The target is a ketosteroid isomerase-like protein from Rhodospirillales.

Target sequence: MSRLRFSLGVAAWALAVPLLTGASQRPGNSAAVDPAAVNPAQEILDTDRAFAAKARETDVGAAFQAFAAEEVTLLNRPRAKVDRAALATLFPAGLELEWAPEDASVSADGTLGYSWGKARSRLRKPDGTVVERPPVRYVTVWRRATRDAPWRFILDGGTVDPEWEAAQSKAQ

Starting binder sequence, a 65-residue minibinder: MEDDFILSARENVQELLDLLEELEKNNGDFSRVAEEILEDMIEYLENLDDDFFDEDDFDDFDFFR

Predicted complex (target, then binder):
Amino acid sequence: MSRLRFSLGVAAWALAVPLLTGASQRPGNSAAVDPAAVNPAQEILDTDRAFAAKARETDVGAAFQAFAAEEVTLLNRPRAKVDRAALATLFPAGLELEWAPEDASVSADGTLGYSWGKARSRLRKPDGTVVERPPVRYVTVWRRATRDAPWRFILDGGTVDPEWEAAQSKAQ
Amino acid sequence: MEDDFILSARENVQELLDLLEELEKNNGDFSRVAEEILEDMIEYLENLDDDFFDEDDFDDFDFFR
């Protein structure tokens, strides 16, 4: 039982499959245009865009808190997991962070996925100076309990964009 | 302190790997870009160990998203 609890859950799904195979099993119909397959990945893209919009409209901390799961991993802050409440005040004042997702991928059951894209950040310091960082390529991992629940990220981070970094080296 | 940071960073990278494997086991796509980000994070974290003696330059927000 415990070794197969996940498999038993899949077996329960399999009992529903005979109904689908009987009436609606046509080559290329529901599977080829399955709204769940397009909708879950598109939902992640839309969620990540809403996340970016909230950061622009309010602030980075509020945005991270609003879209986070109860606890998250920040790749670039190797510490204990960060709870949702802590995210609200984790980022410095004057941080301007902009990003857009380029693609997303999602599990067949629509409950786990990721998005990736490019981001830029600037820090407007109290003395009026602005520090701009190199562009970043990021990954965000999203999870939800069911296909009807909102997506919340559980892991986020990134690295300097390797295309940009390679271009800097060649310009030297 | 640096050892604890490096261990925590390795755990974070391992978590990303585990999540991508879970995605793949559930018939999701595992993109080359996600693999490249993993590789870049490993390299970044290895080089960050050398940079931690200069702590003023490495607020986590200053390096990454």

The structures and the changes in binding described here are all computed predictions; none has been measured.

Round 1 makes one edit, D to I at position 60, in the binder's C-terminal loop. With I60 in place, the binder plausibly binds the target better, as a prediction, and the edit is carried forward. In the starting design, D60 only grazes R133, a loop residue of the target. In the new model the binder shifts, and the backbone of I60 forms an H-bond with the target's N76. Further away, the binder's S8 now also packs against R79 and its L16 against V139. A plausible inference is that an apolar side chain is easier to bury here than a charged one, though the shift of the whole binder may matter as much.

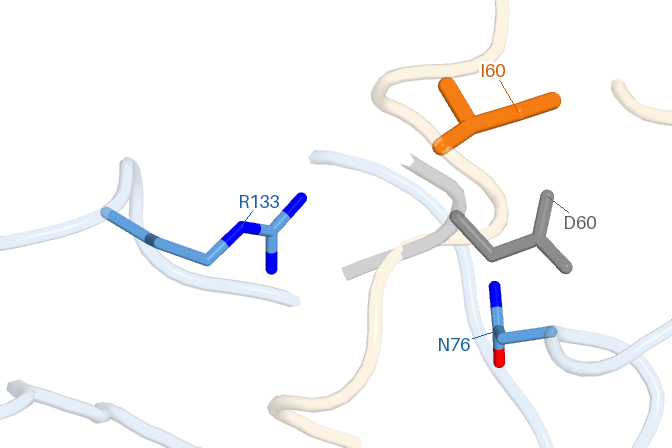
Close-up of D60I, with the old binder laid onto the new pose: old side chain gray, new one orange, and target residues N76 and R133 blue. Each close-up shows one of several predicted models, with close polar atoms joined by dashes; the text follows the consensus of the predictions, so the two can differ.

Round 2 changes D to S at position 49, near the end of helix 2. For the variant with S49, predicted target affinity versus the best design so far is far lower, so D49 stays. Before the edit, D49 lies at the margin of the interface, lightly touching S2 and R3 near the target's N-terminus. With serine, the prediction settles on no reliable placement for the binder, so there are no new contacts to compare. The edit removes a negative charge close to the positive R3, but so light a contact does not explain so large a loss.

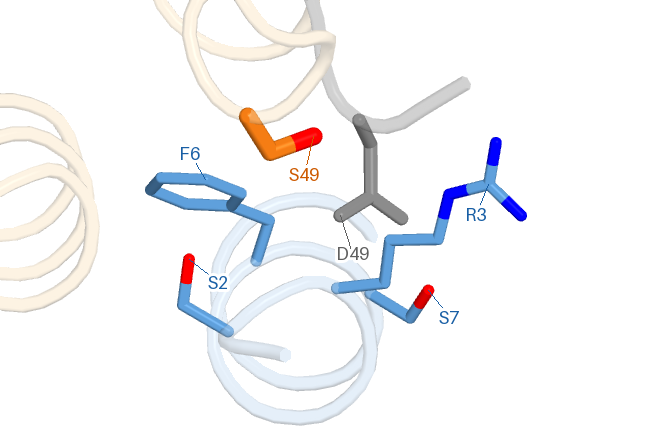
Close-up of D49S, with the variant laid onto the earlier design's pose, showing target residues S2, R3, F6 and S7.

Round 3 combines three edits: D to S at position 3, L to E at position 19 and A to L at position 34. Together they appear to compromise predicted binding, and none is kept. Position 3 has no steady contact with the target before or after, and position 34, on helix 2, packs on Y114 either way. The clear change is on helix 1. L19 packs against V141, I154 and L155, an apolar patch on the target's strands; E19 gives up that packing and forms a salt bridge with R143 instead. One inference is that the new charge pair does not repay the lost apolar contact, but the binder also sits differently, and the three edits are not separated.

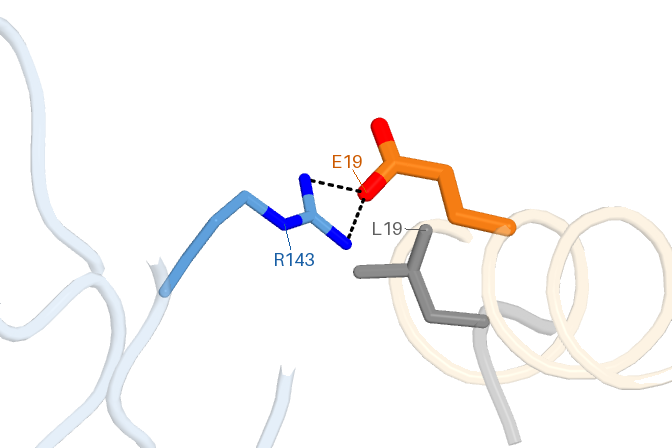
Close-up of L19E, with the old binder laid onto the new pose, showing target residue R143.

Round 4 tests D to E at position 51, in the loop after helix 2. As a result of this edit, predicted affinity decreases, and D51 is retained. Neither side chain has a steady contact with the target, and both carry a negative charge. What differs is the placement of the binder: L16 loses V139, F61 loses N76 and R65 loses A119, while F64 gains F91. These losses accompany the poorer prediction, but nothing in the contacts shows why one longer acidic side chain should cause them.

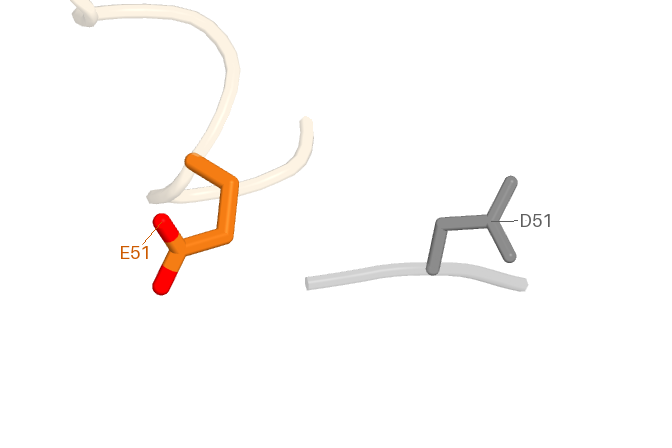
Close-up of D51E, with the old binder laid onto the new pose; no target residue is close enough to be drawn.

Round 5 brings A to V at position 9, S to E at position 31 and I to T at position 37. With all three in place, the binder plausibly binds the target far worse, as predicted, and the best design so far is unchanged. On helix 1, A9 packs on P78, whereas V9 only brushes L75. S31 forms H-bonds with Y114 and W116; E31 has no steady contact. On helix 2, I37 packs on R137, Y138 and V139, while T37 reaches only R137, to which it also forms an H-bond. Losing apolar surface at position 37 is one likely contributor, by inference, but the result belongs to the three edits jointly.

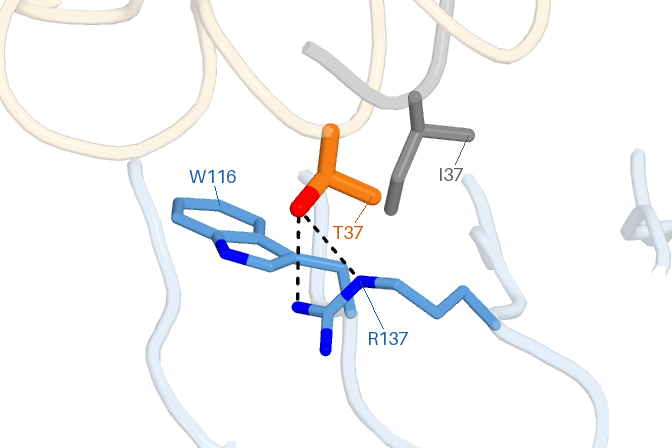
Close-up of I37T, with the old binder laid onto the new pose, showing target residues W116 and R137.

Round 6 replaces F with V at position 30, in the loop between the two helices. For the variant with V30, predicted target affinity versus the best design so far is higher, and the edit is carried forward. F30 packs on Y114, a strand residue of the target, and the smaller V30 scarcely reaches it. Other parts of the binder take up that contact: L20 now packs on Y114, and the backbone of D29 forms an H-bond with it. S31 loses its H-bond to W116. The inference is that a smaller side chain leaves room for these neighbors to approach Y114.

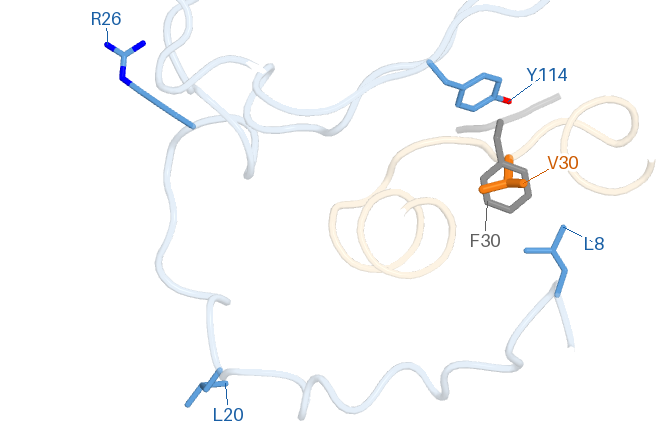
Close-up of F30V, showing target residues L8, L20, R26 and Y114.

Round 7 pairs E to I at position 15 with L to R at position 16, both on helix 1. The pair appears to compromise predicted binding severely, and both original residues stay. E15 forms an H-bond with T73 and a salt bridge with K81, and packs on T73 and L155. L16 packs on V139 and L155. With the edits, the model gives no dependable binding arrangement, so the replacement contacts cannot be read. Placing a positive charge where leucine meets apolar residues is a reasonable suspect, by inference, but the round does not separate it from the change at position 15.

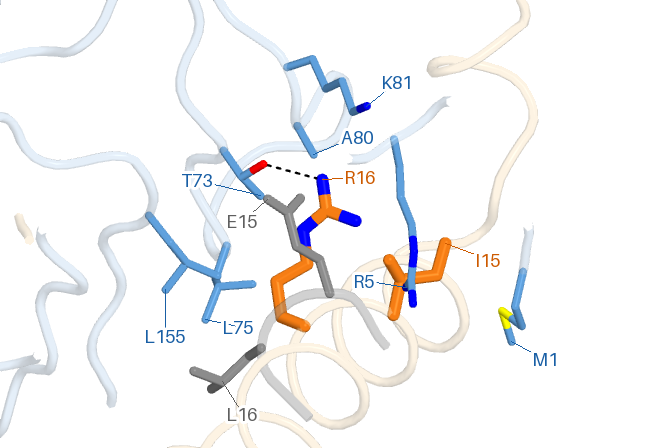
Close-up of L16R and E15I, showing target residues M1, R5, T73, L75, A80, K81 and L155.

Round 8 edits V to W at position 13, on helix 1. As a result, predicted affinity decreases, and V13 is kept. V13 lightly touches L75. W13 makes more of that spot, packing on L75 and forming an H-bond from its side chain to the L75 backbone. The rest of the interface moves, however: V33 leaves W116 and R137 for Y114, and the S31 backbone loses its H-bond to Y114. Elsewhere, R32 gains a salt bridge with D103. The likely reading is that tryptophan's bulk improves the local contact at the expense of the established fit.

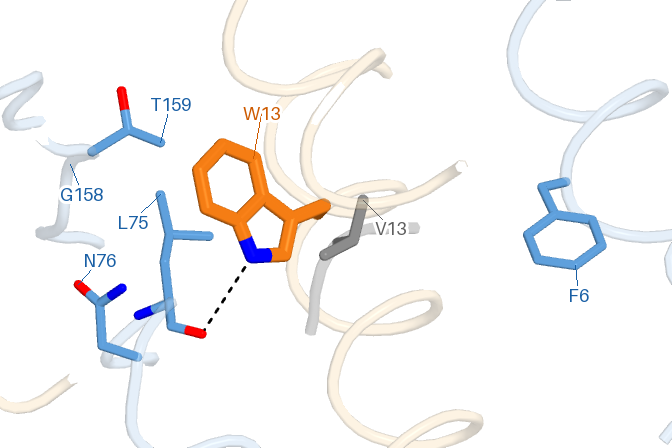
Close-up of V13W, showing target residues F6, L75, N76, G158 and T159.

Round 9 joins E to K at position 22, F to V at position 58 and D to Y at position 59. With these in place, the binder plausibly binds the target about the same, by prediction, and the edits are not carried forward. E22, on helix 1, packs on L112 and forms a salt bridge with R143. K22 keeps the packing but, having the same charge as R143, cannot keep the salt bridge. Positions 58 and 59, in the C-terminal loop, have no steady contact before or after. S31 gains an H-bond to W116, and E15 stops packing on T73. The retained packing on L112 may help to cushion the lost charge pair, although the other edits could also contribute.

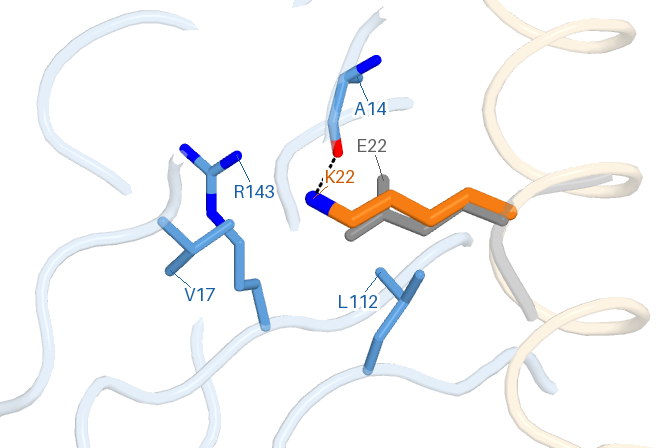
Close-up of E22K, showing target residues A14, V17, L112 and R143.

Round 10 combines D to E at position 40, on helix 2, with F to L at position 63, in the C-terminal loop. For this variant, predicted target affinity versus the best design so far is higher, and both edits are carried forward. D40 forms an H-bond with T159 and packs on it; E40 does the same and adds a salt bridge with R137. F63 has no steady contact, while L63 packs on V136 and T159. As the binder shifts, F58 reaches P134 and V160 and M41 reaches G158, while E15 loses its packing on T73 and F64 its packing on N76. The longer acidic side chain probably helps in reaching R137, but the gain cannot be assigned to either edit alone.

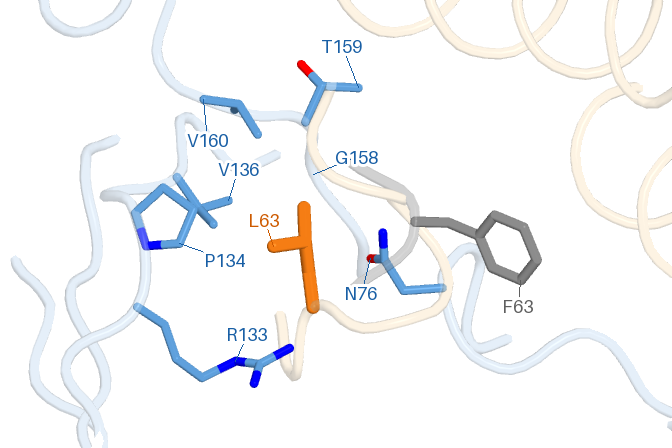
Close-up of F63L, with the old binder laid onto the new pose, showing target residues N76, R133, P134, V136, G158, T159 and V160.

Round 11 makes three edits: G to A at position 28, M to F at position 41 and R to K at position 65. Together they appear to boost predicted binding, and all three are carried forward. In the loop between the helices, G28 only skims S105, V106 and S107, whereas A28 packs on V106. On helix 2, F41 packs on the same L75, G158 and T159 as M41 did. At the C-terminus, K65 keeps the salt bridge with D156 and the H-bond to T140, gains A119, and loses L97 and a backbone H-bond with G158. S31 also regains its H-bond to W116. The added apolar contact at position 28 may help, but the edits are not tested apart.

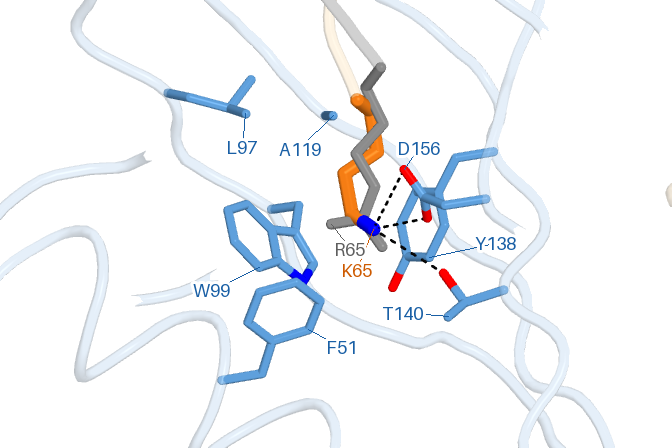
Close-up of R65K, showing target residues F51, L97, W99, A119, Y138, T140 and D156.

Round 12 changes N to I at position 12, on helix 1. As a result of this edit, predicted affinity decreases greatly, and N12 is kept. N12 packs on T73, and I12 packs on T73, A80 and K81, so the edited residue itself touches more of the target. The cost appears nearby: S8 loses P78 and R79, and A9 loses P78. L16, A34 and L38 gain contacts with L75, Y114 and V139 respectively. An inference is that the bulkier, apolar isoleucine pulls this part of helix 1 away from its earlier fit.

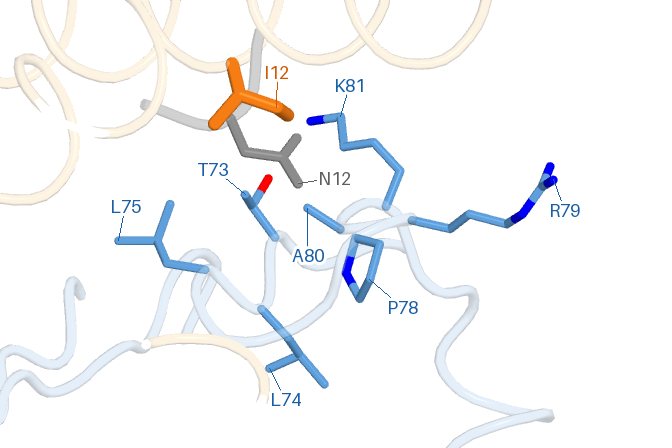
Close-up of N12I, showing target residues T73, L74, L75, P78, R79, A80 and K81.

Round 13 again has N to I at position 12, now with D to N at position 29 and I to V at position 60. With this set, the binder plausibly binds the target far worse, as predicted, and the best design so far stands. I12 packs on T73 and A80, and S8 and A9 again lose the P78 region. D29 forms backbone H-bonds with S105 and Y114, while N29 only lightly touches them. I60 packs on T159 and has a backbone H-bond with N76; V60 has no steady contact. The shared change at position 12 probably accounts for much of the loss, since it did so alone.

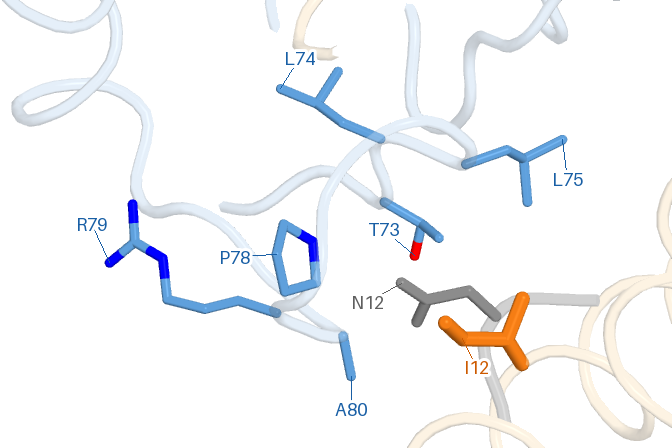
Close-up of N12I in the variant that also carries D29N and I60V, showing target residues T73, L74, L75, P78, R79 and A80.

Round 14 edits S to A at position 8, near the start of helix 1. For the variant with A8, predicted target affinity versus the best design so far is similar, and S8 is retained. Serine packs on P78 and R79, and so does alanine. The two side chains are close in size, and the inference is that serine's hydroxyl adds little here.

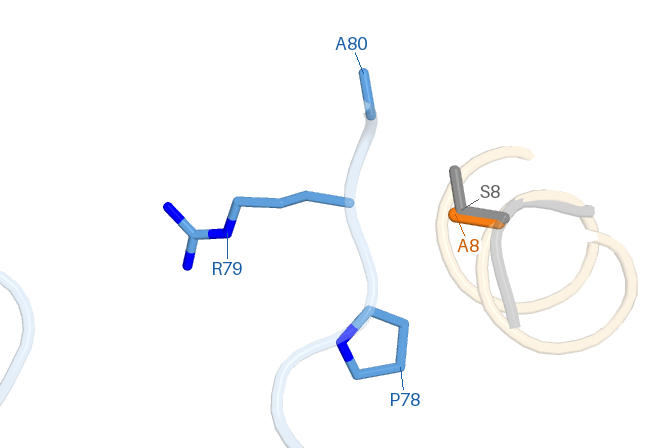
Close-up of S8A, with the old binder laid onto the new pose, showing target residues P78, R79 and A80.

Round 15 sets N to I at position 12 beside D to N at position 29 and E to P at position 55. The combination appears to compromise predicted binding severely, and it is not adopted. I12 packs on T73 and R79, and once more S8 and A9 lose P78. N29 keeps its backbone H-bond to Y114 but not the one to S105. Position 55, in the loop after helix 2, has no steady contact with either residue. The loss at P78 recurs with I12, which again points to position 12 as a likely main cause.

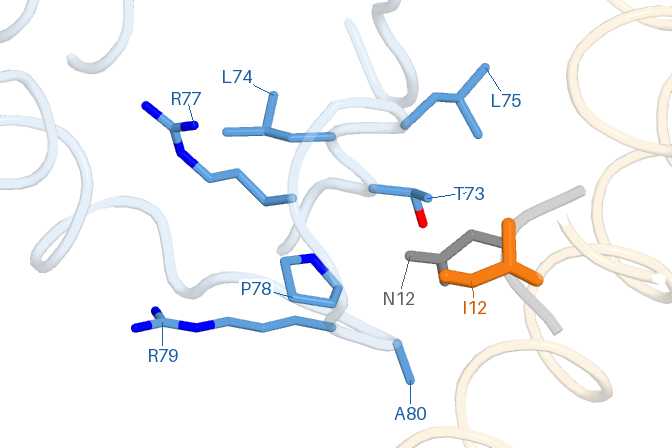
Close-up of N12I in the variant that also carries D29N and E55P, showing target residues T73, L74, L75, R77, P78, R79 and A80.

Round 16 pairs D to N at position 29 with E to K at position 35, on helix 2. As a result of the pair, predicted affinity decreases, and neither edit is kept. N29 preserves both backbone H-bonds, to S105 and Y114, and position 35 has no steady contact before or after. F64 even gains packing on L97. Both edits make the binder less negative, but the contacts do not explain the result or show which edit matters.

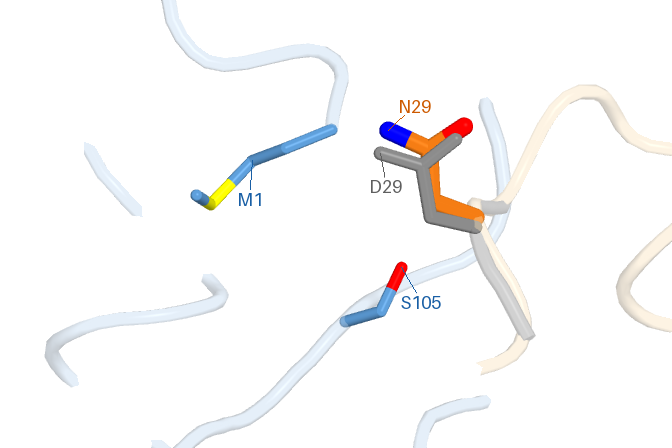
Close-up of D29N, showing target residues M1 and S105.

Round 17 joins F to Q at position 5 and E to V at position 15, both on helix 1. With both in place, the binder plausibly binds the target about the same, by prediction, so the best design so far is not replaced. Q5 packs on P78 as F5 did. V15 gives up the H-bond to T73 and the salt bridge with K81, but packs on T73 and L155. N12 gains an H-bond from its side chain to the L74 backbone, and L16 loses V139. Apolar packing by valine may offset the lost polar contacts, though the two edits are judged only together.

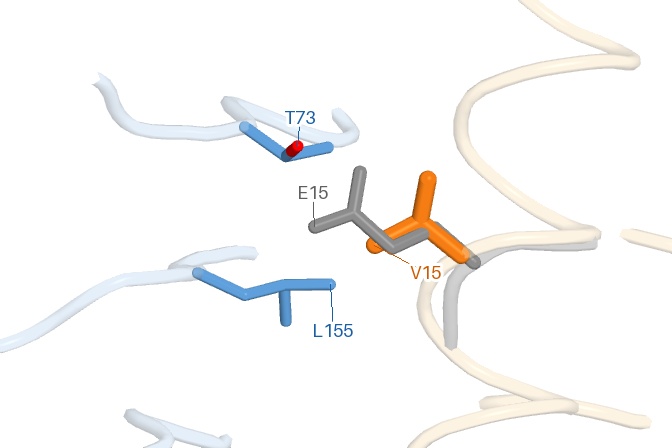
Close-up of E15V, with the old binder laid onto the new pose, showing target residues T73 and L155.

The best design overall is the one reached in round 11, carrying D60I, F30V, D40E, F63L, G28A, M41F and R65K. Its predicted binding is far better than that of the starting design, and its modelled interface is confident.

Best design sequence: MEDDFILSARENVQELLDLLEELEKNNADVSRVAEEILEEFIEYLENLDDDFFDEDDFDIFDLFK

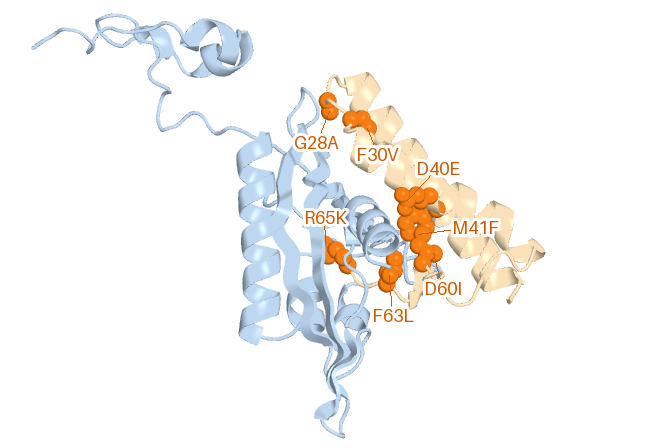
The whole final complex, with the target pale blue, the binder pale orange, and the side chains that differ from the start shown as orange spheres.

For this target, the predictions favor a binder whose first helix lays apolar side chains along the strands. L16 and L19 meet V139, V141, I154 and L155, and the rounds that put a charge at either position fared worse, though always alongside other edits. Near P78, small residues at positions 8 and 9 fit well, and serine and alanine serve equally at position 8. Position 12 gives the most consistent warning: isoleucine is predicted to be far worse alone and in both combinations, so asparagine is the better choice. Tryptophan at position 13 is also best avoided.

In the loop between the helices, a modest V30 is favored over phenylalanine, and A28 is part of a favorable set. On helix 2, I37 supplies apolar contact, E36 and E40 pair with the target's R137, and F41 covers L75, G158 and T159. In the C-terminal loop, I60 and L63 suit the surface around N76, V136 and T159, while K65 provides a positive charge for D156.

Not every charge pair seems essential. Replacing E15 or E22 is predicted to cost little in the combinations where binding held, perhaps because packing remains. Residues without steady contacts still call for care: D51E is predicted to weaken binding, and D49S, at the interface's edge, to weaken it greatly, for reasons the contacts do not reveal.